# Shaping a minibinder against a Bacillales post-transcriptional regulator

The target is a post-transcriptional regulator from Bacillales, or possibly one domain of it: MEMNDISRQIEELCNSKAEEFALMGYEHITGKSIWECVSENYNENELPPLHQIVNDILTLKVTTYMNWMMVKVYKSTI

The starting binder has 82 residues: MSEELEKLLEEVKKELDEEIKEVLASGGKPKRKKEKIVRLIYRVFGKYLNKAEETLKDPEEKEEFRNKVSIFILQLISELKQ

Predicted complex (target, then binder):
Amino acid sequence: MEMNDISRQIEELCNSKAEEFALMGYEHITGKSIWECVSENYNENELPPLHQIVNDILTLKVTTYMNWMMVKVYKSTI
Amino acid sequence: MSEELEKLLEEVKKELDEEIKEVLASGGKPKRKKEKIVRLIYRVFGKYLNKAEETLKDPEEKEEFRNKVSIFILQLISELKQ
């Protein structure tokens, strides 16, 4: 599997997570926003191993995401 | 690749394949089936991560298992889009 295919598949996993949150009543969340949340603490020059990325996306709790989103929105208004 | 690693990889792939097929064959709305599949993937992934920690001796084999299962999961999620 090529690296471009892996990146696309990670995007699709993030989309699936966003849909999970939408089913819980948290609509208007995008896969891109999920990725931004999950990758916030990753090293800019070196991503963690793939299994860590997958685990981080799969285990992301909606409360964690919502707290992150509220902080991000608050910073963008200052 | 050790016999233990190969066996564990086959077990997780078989379990995922079987449970996903059961969900797809069941009645219900596509959104509900997709949610069920994502949740079973969470459960099975965690189960086999623990089993790999208990079963595999070599840290490099544990890492290889985690990576290969993650790739398999990504492929499954990509196929669900269809």

The site is mostly helical. The target offers a hydrophobic surface that includes Leu13, Leu50, Val54 and Leu58, the polar side chains of His51 and Asn55, and an acidic stretch where Glu12, Glu19 and Glu20 flank Ser16. The binder meets it with helices 2 and 3.

All structures and binding outcomes here are computed, not measured. Each design makes one change to the parent, the best binder so far, and only an improvement replaces that parent.

## Helix 2 along the interface

Changing binder phenylalanine 45 to valine would impair predicted recognition of the target. True?

Result: True, recognition is predicted to suffer. In the parent, Phe45 rests against target Asn55 and Leu58, whereas the valine design cannot be placed on the target with confidence. A short, branched side chain probably cannot span the distance the ring covers.

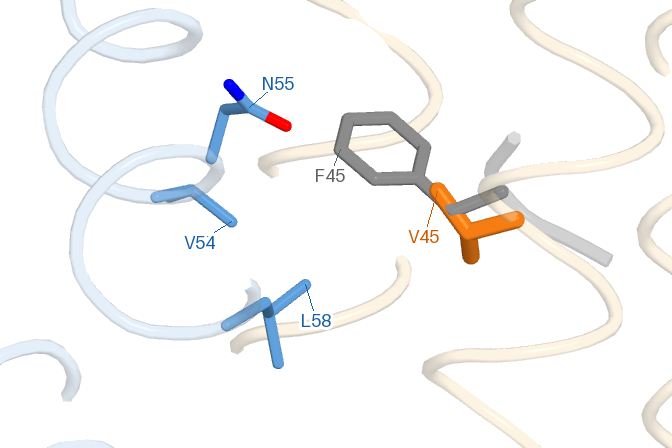
Phenylalanine 45 to valine, with the old side chain gray, the new one orange, and target Val54, Asn55 and Leu58 blue. In every panel, a dashed line is a polar contact in that particular model; some don't hold up in repeat predictions, and the text doesn't count them.

How does changing binder valine 38 to isoleucine affect computed affinity?

Result: There is no discernible predicted effect, so valine stays. Val38 only grazes target Glu20, while isoleucine settles against target Ser16. Elsewhere, binder Ser78 gains contact with target Gln9 and binder Tyr42 loses target Leu58, so the gains and the loss may cancel.

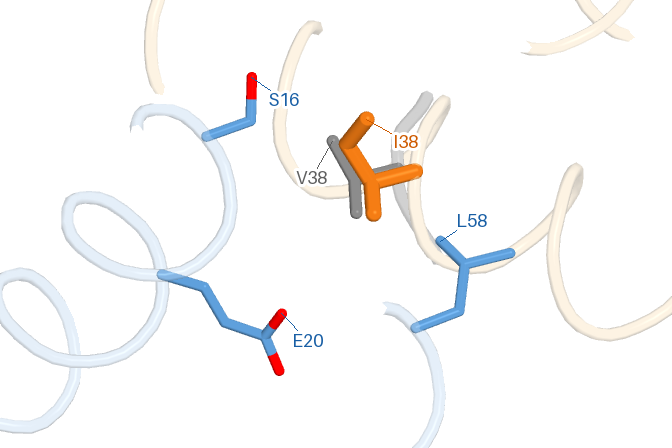
Valine 38 to isoleucine, beside target Ser16, Glu20 and Leu58.

## The face of helix 3

Would we expect weaker binding after changing binder asparagine 67 to aspartate?

Result: No, comparable binding is expected, and the parent stands. Both side chains merely brush target Leu50 and His51, apparently too lightly for the added negative charge to matter.

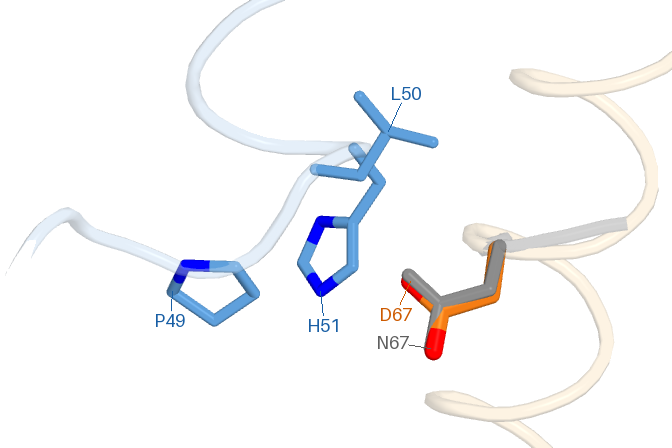
Asparagine 67 to aspartate, near target Pro49, Leu50 and His51.

Is it true that changing binder leucine 74 to tyrosine would harm modelled recognition?

Result: Yes, modelled recognition worsens. Leu74 nestles among target Gln9, Leu13, Leu50 and Val54, and tyrosine yields no reliable bound arrangement. This largely nonpolar pocket probably has trouble accommodating a bigger ring tipped with a hydroxyl.

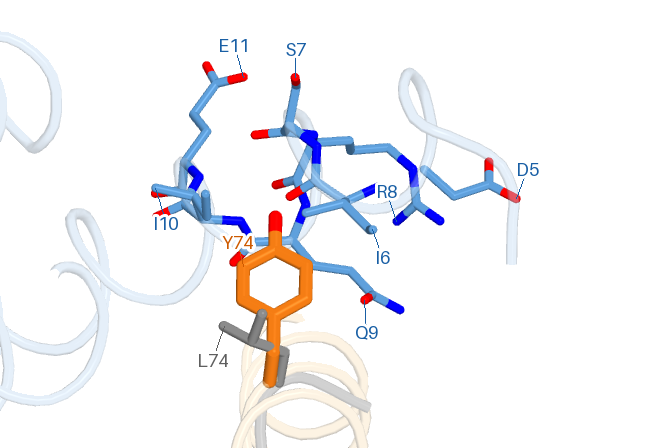
Leucine 74 to tyrosine, overlaid on the parent's pose, with target residues including Ile6, Gln9 and Ile10.

What does changing binder isoleucine 71 to leucine do to predicted affinity?

Result: Predicted affinity holds level, and isoleucine is retained. The side chain exchanges target Met1 for target Leu50, seemingly an even trade of hydrophobic partners.

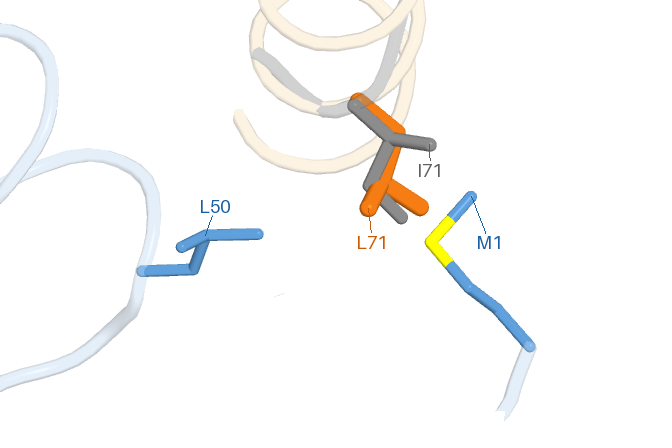
Isoleucine 71 to leucine, with target Met1 and Leu50.

## Opposite the target's glutamates

Should we anticipate weaker binding from changing binder lysine 81 to arginine?

Result: No, better binding is predicted, and this design becomes the parent. Lys81, at the end of helix 3, hardly reaches target Glu12. Arginine lies along target Glu12, Asn15 and Ser16 and forms salt bridges with both Glu12 and Glu19. Its longer reach and broad charged group plausibly make this possible, although binder Lys34 loses its own bridge to Glu19.

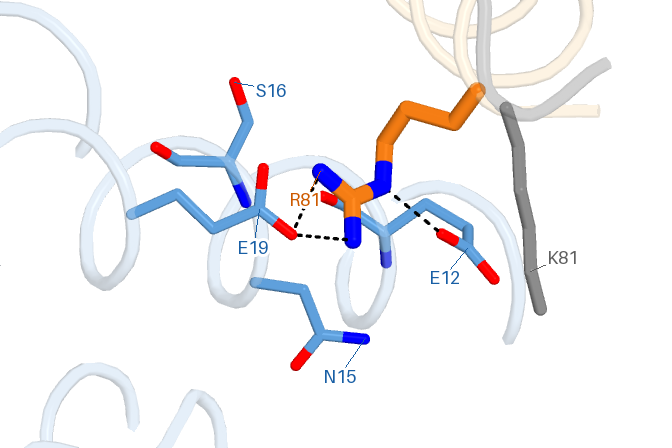
Lysine 81 to arginine, facing target Glu12, Asn15, Ser16 and Glu19.

Changing binder lysine 34 to arginine would impair computed recognition. True or false?

Result: False, computed recognition improves, and the parent now carries both arginines. Lys34, on helix 2, has no stable partner, but arginine restores the salt bridge to target Glu19. Binder Arg81 also gains a hydrogen bond to target Ser16, and binder Ile77 meets target Glu12, while binder Lys31 slips from target Leu23. The acidic stretch appears able to engage both arginines together.

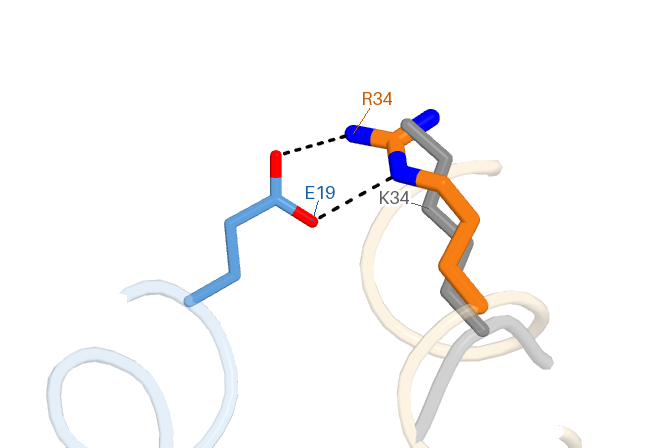
Lysine 34 to arginine, with target Glu19.

## Across from target His51 and Leu58

How does predicted affinity respond to changing binder phenylalanine 45 to leucine?

Result: Predicted affinity decreases, so phenylalanine remains. The ring lies against target Asn55 and Leu58, but leucine only skims Leu58. Together with the valine design, this suggests that hydrophobicity is not enough without the ring's size or flat face.

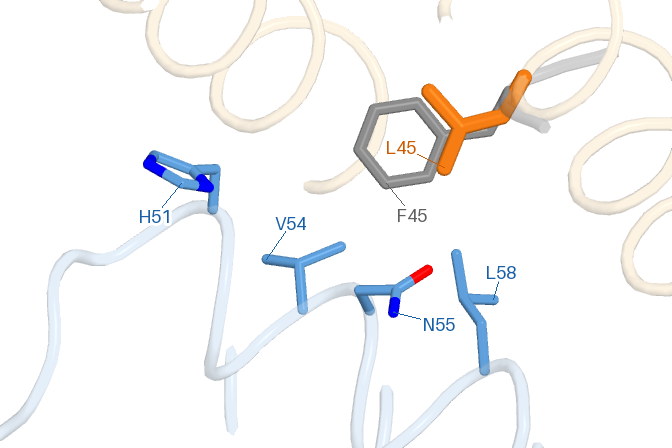
Phenylalanine 45 to leucine, alongside target His51, Val54, Asn55 and Leu58.

Would we expect changing binder arginine 66 to glutamine to weaken binding?

Result: Yes, much weaker binding is expected, and the change is dropped. Arg66, on helix 3, leans on target His51. Glutamine keeps that contact and even adds a hydrogen bond, though binder Glu63 stops packing against the histidine. These contacts do not readily explain so large a loss.

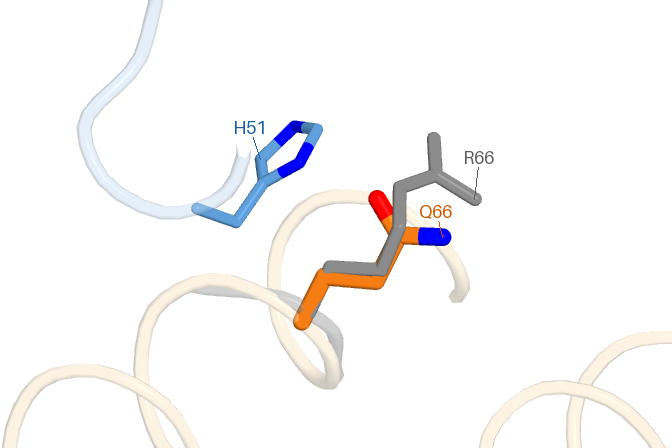
Arginine 66 to glutamine, next to target His51.

## The end and middle of helix 3

Changing binder arginine 81 to leucine would damage predicted recognition. Does that hold?

Result: It does, and the predicted damage is severe. Arg81 bridges target Glu12 and Glu19, touches Asn15 and hydrogen-bonds to Ser16. With leucine, no trustworthy complex emerges, presumably because a hydrocarbon offers these residues neither charge nor hydrogen bonds.

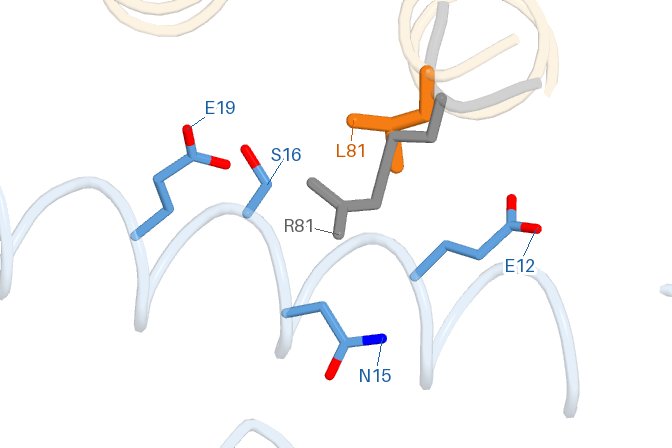
Arginine 81 to leucine, with target Glu12, Asn15, Ser16 and Glu19.

What happens to computed affinity on changing binder arginine 81 to asparagine?

Result: Computed affinity falls sharply, and arginine again stays. Asparagine loses the salt bridges and makes only glancing contact with target Glu12 and Ser16. A new hydrogen bond from binder Ser78 to Glu12 does not compensate. Comparison with lysine and leucine suggests that this position needs arginine's combination of charge, reach and hydrogen-bond donors.

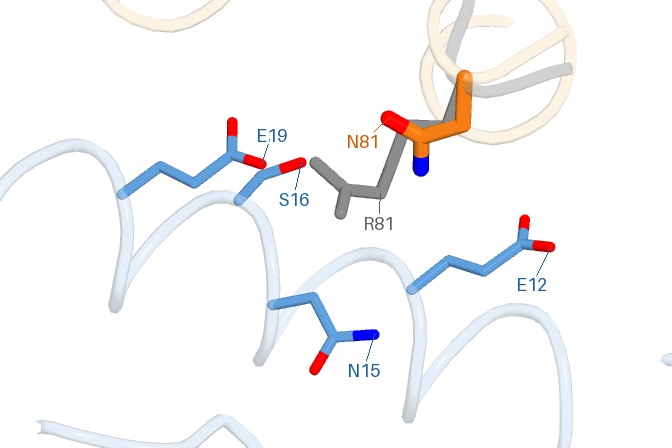
Arginine 81 to asparagine, opposite target Glu12, Asn15, Ser16 and Glu19.

Is weaker binding to be expected from changing binder serine 70 to asparagine?

Result: Yes, predicted binding is far weaker, so serine is kept. Ser70 fits against target His51 and Val54, while the asparagine design's placement is uncertain. The helices may approach too closely here to admit a larger side chain.

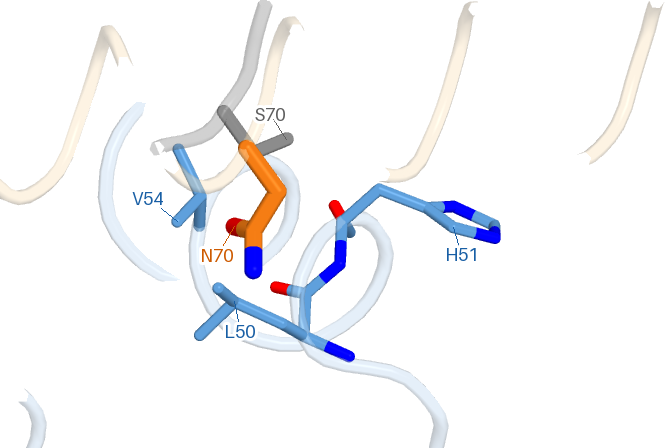
Serine 70 to asparagine, superimposed on the parent's pose, with target Leu50, His51 and Val54.

Changing binder isoleucine 77 to phenylalanine would impair modelled recognition. True?

Result: True, modelled recognition is greatly impaired, and the parent stands. Ile77 sits against target Glu12 and Leu13, but phenylalanine gives no dependable binding geometry. Since both are hydrophobic, the ring's bulk and shape are the likely problem.

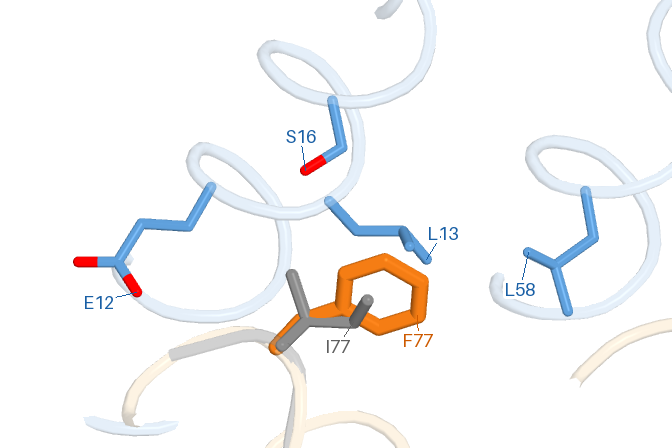
Isoleucine 77 to phenylalanine, near target Glu12, Leu13, Ser16 and Leu58.

## The centre of the interface

How would you judge the effect on predicted affinity of changing binder valine 38 to leucine?

Result: Predicted affinity rises greatly, and Leu38 joins the two arginines in the parent. From helix 2, valine only just reaches target Ser16, Glu20 and Leu58. Leucine presses against all of them and against target Lys17 too. Isoleucine, equal in size, makes little difference in the earlier parent, so shape probably matters: leucine branches farther from the backbone and carries its bulk outward.

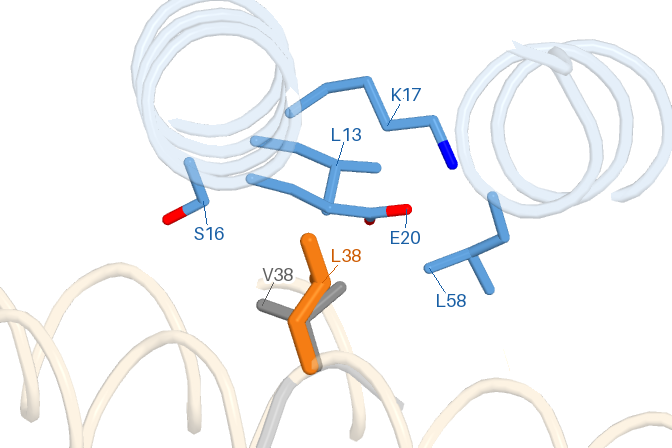
Valine 38 to leucine, among target Leu13, Ser16, Lys17, Glu20 and Leu58.

Would we anticipate poorer binding after changing binder leucine 74 to asparagine?

Result: Yes, far poorer binding is predicted, and leucine remains. Leu74 is now surrounded by target Gln9, Ile10, Leu13, Leu50 and Val54. The asparagine design finds no convincing position on the target. Its amide is probably costly to bury, which, with the tyrosine result, points to a pocket selective for both size and nonpolar character.

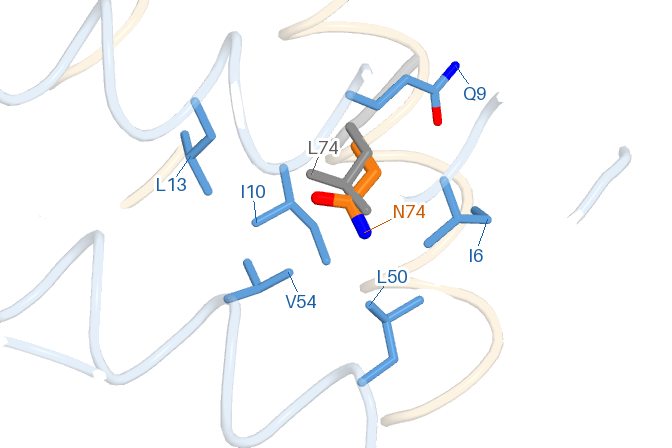
Leucine 74 to asparagine, laid over the parent's pose, with target Ile6, Gln9, Ile10, Leu13, Leu50 and Val54.

## Around target Met1, Leu23 and Asn55

Is it true that changing binder glutamine 75 to lysine would hurt computed recognition?

Result: No, computed recognition stays steady, and the change is not adopted. Gln75, on helix 3, brushes target Met1 and Gln9, and lysine brushes only Gln9. Neither seems engaged enough to matter.

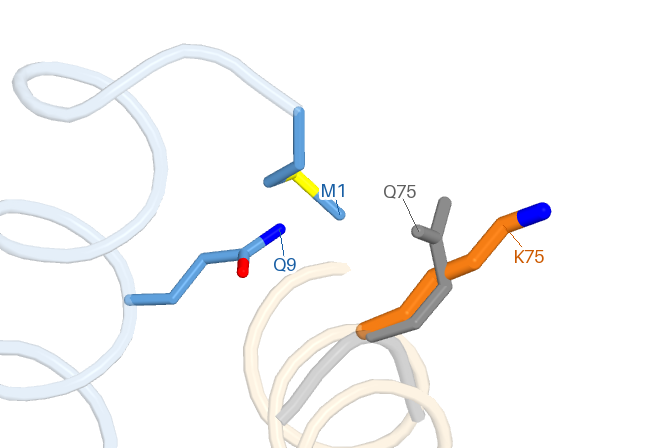
Glutamine 75 to lysine, near target Met1 and Gln9.

In the present parent, how does changing binder isoleucine 71 to leucine affect modelled affinity?

Result: Again modelled affinity shows no clear shift, so isoleucine stays. Leucine leaves target Met1 for target Ile6 and Leu50. Either set of nonpolar neighbours appears to serve.

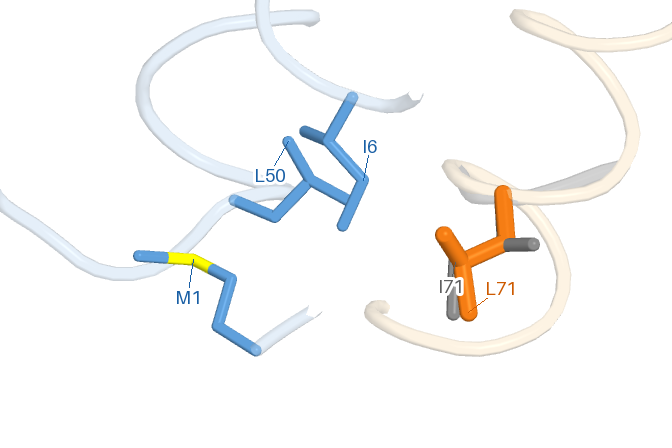
Isoleucine 71 to leucine, with target Met1, Ile6 and Leu50.

Should we expect changing binder lysine 31 to valine to weaken binding?

Result: No, similar binding is expected, and lysine is retained. On helix 2, valine turns lysine's faint contact with target Glu19 and Leu23 into closer packing. That may count for little at the edge of the site.

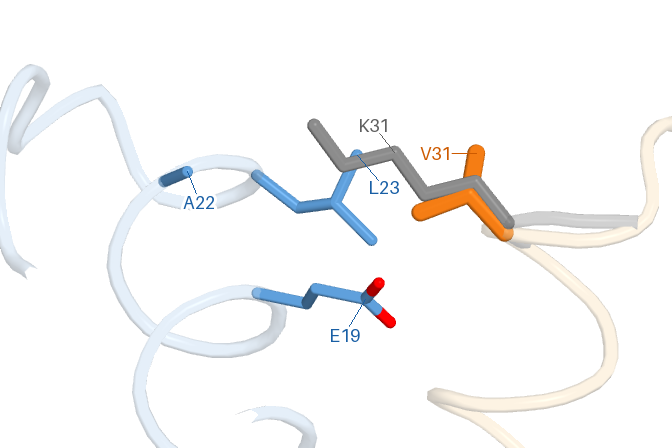
Lysine 31 to valine, beside target Glu19, Ala22 and Leu23.

Changing binder leucine 49 to valine would impair predicted recognition. Is that so?

Result: It is not; predicted recognition is about the same, and the parent stands. Leu49, on helix 2, grazes target Asn55, while valine has no lasting contact. Binder Phe45 also loses its packing against target Leu58, and the contacts do not explain why that is tolerated.

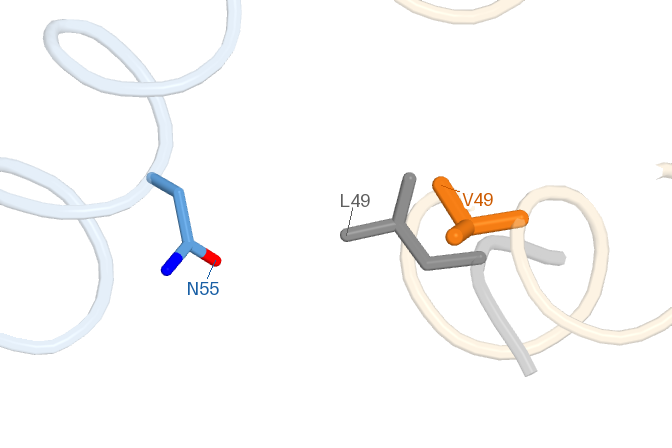
Leucine 49 to valine, with target Asn55.

## The whole interface

The best design carries lysine 81 to arginine, lysine 34 to arginine and valine 38 to leucine. It is predicted to bind far better than the starting binder, and its interface is modelled with confidence.

Its sequence is: MSEELEKLLEEVKKELDEEIKEVLASGGKPKRKREKILRLIYRVFGKYLNKAEETLKDPEEKEEFRNKVSIFILQLISELRQ

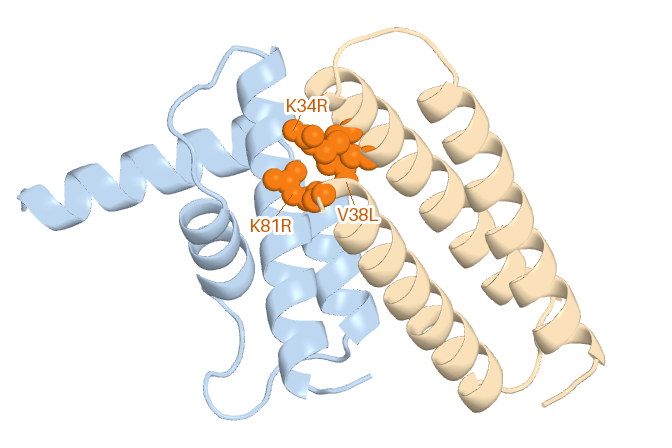
The final complex, with the target pale blue, the binder pale orange, and the changed side chains Arg34, Leu38 and Arg81 as orange spheres.

What, then, does this target want? At the acidic stretch, the predictions favor arginine over lysine at binder positions 81 and 34, the first bridging target Glu12 and Glu19 and the second sharing Glu19. Across the hydrophobic surface they favor closely fitted binder side chains: leucine at 38 and 74, isoleucine at 77 and phenylalanine at 45. Beside target His51, they favor keeping the binder's small Ser70 and long Arg66.

The changes tried at binder positions 31, 49, 67, 71 and 75 make little predicted difference. The predictions argue against shrinking Phe45, enlarging Ser70, putting an aromatic ring at 74 or 77, burying a polar group at 74, or giving up the arginine at 66 or 81.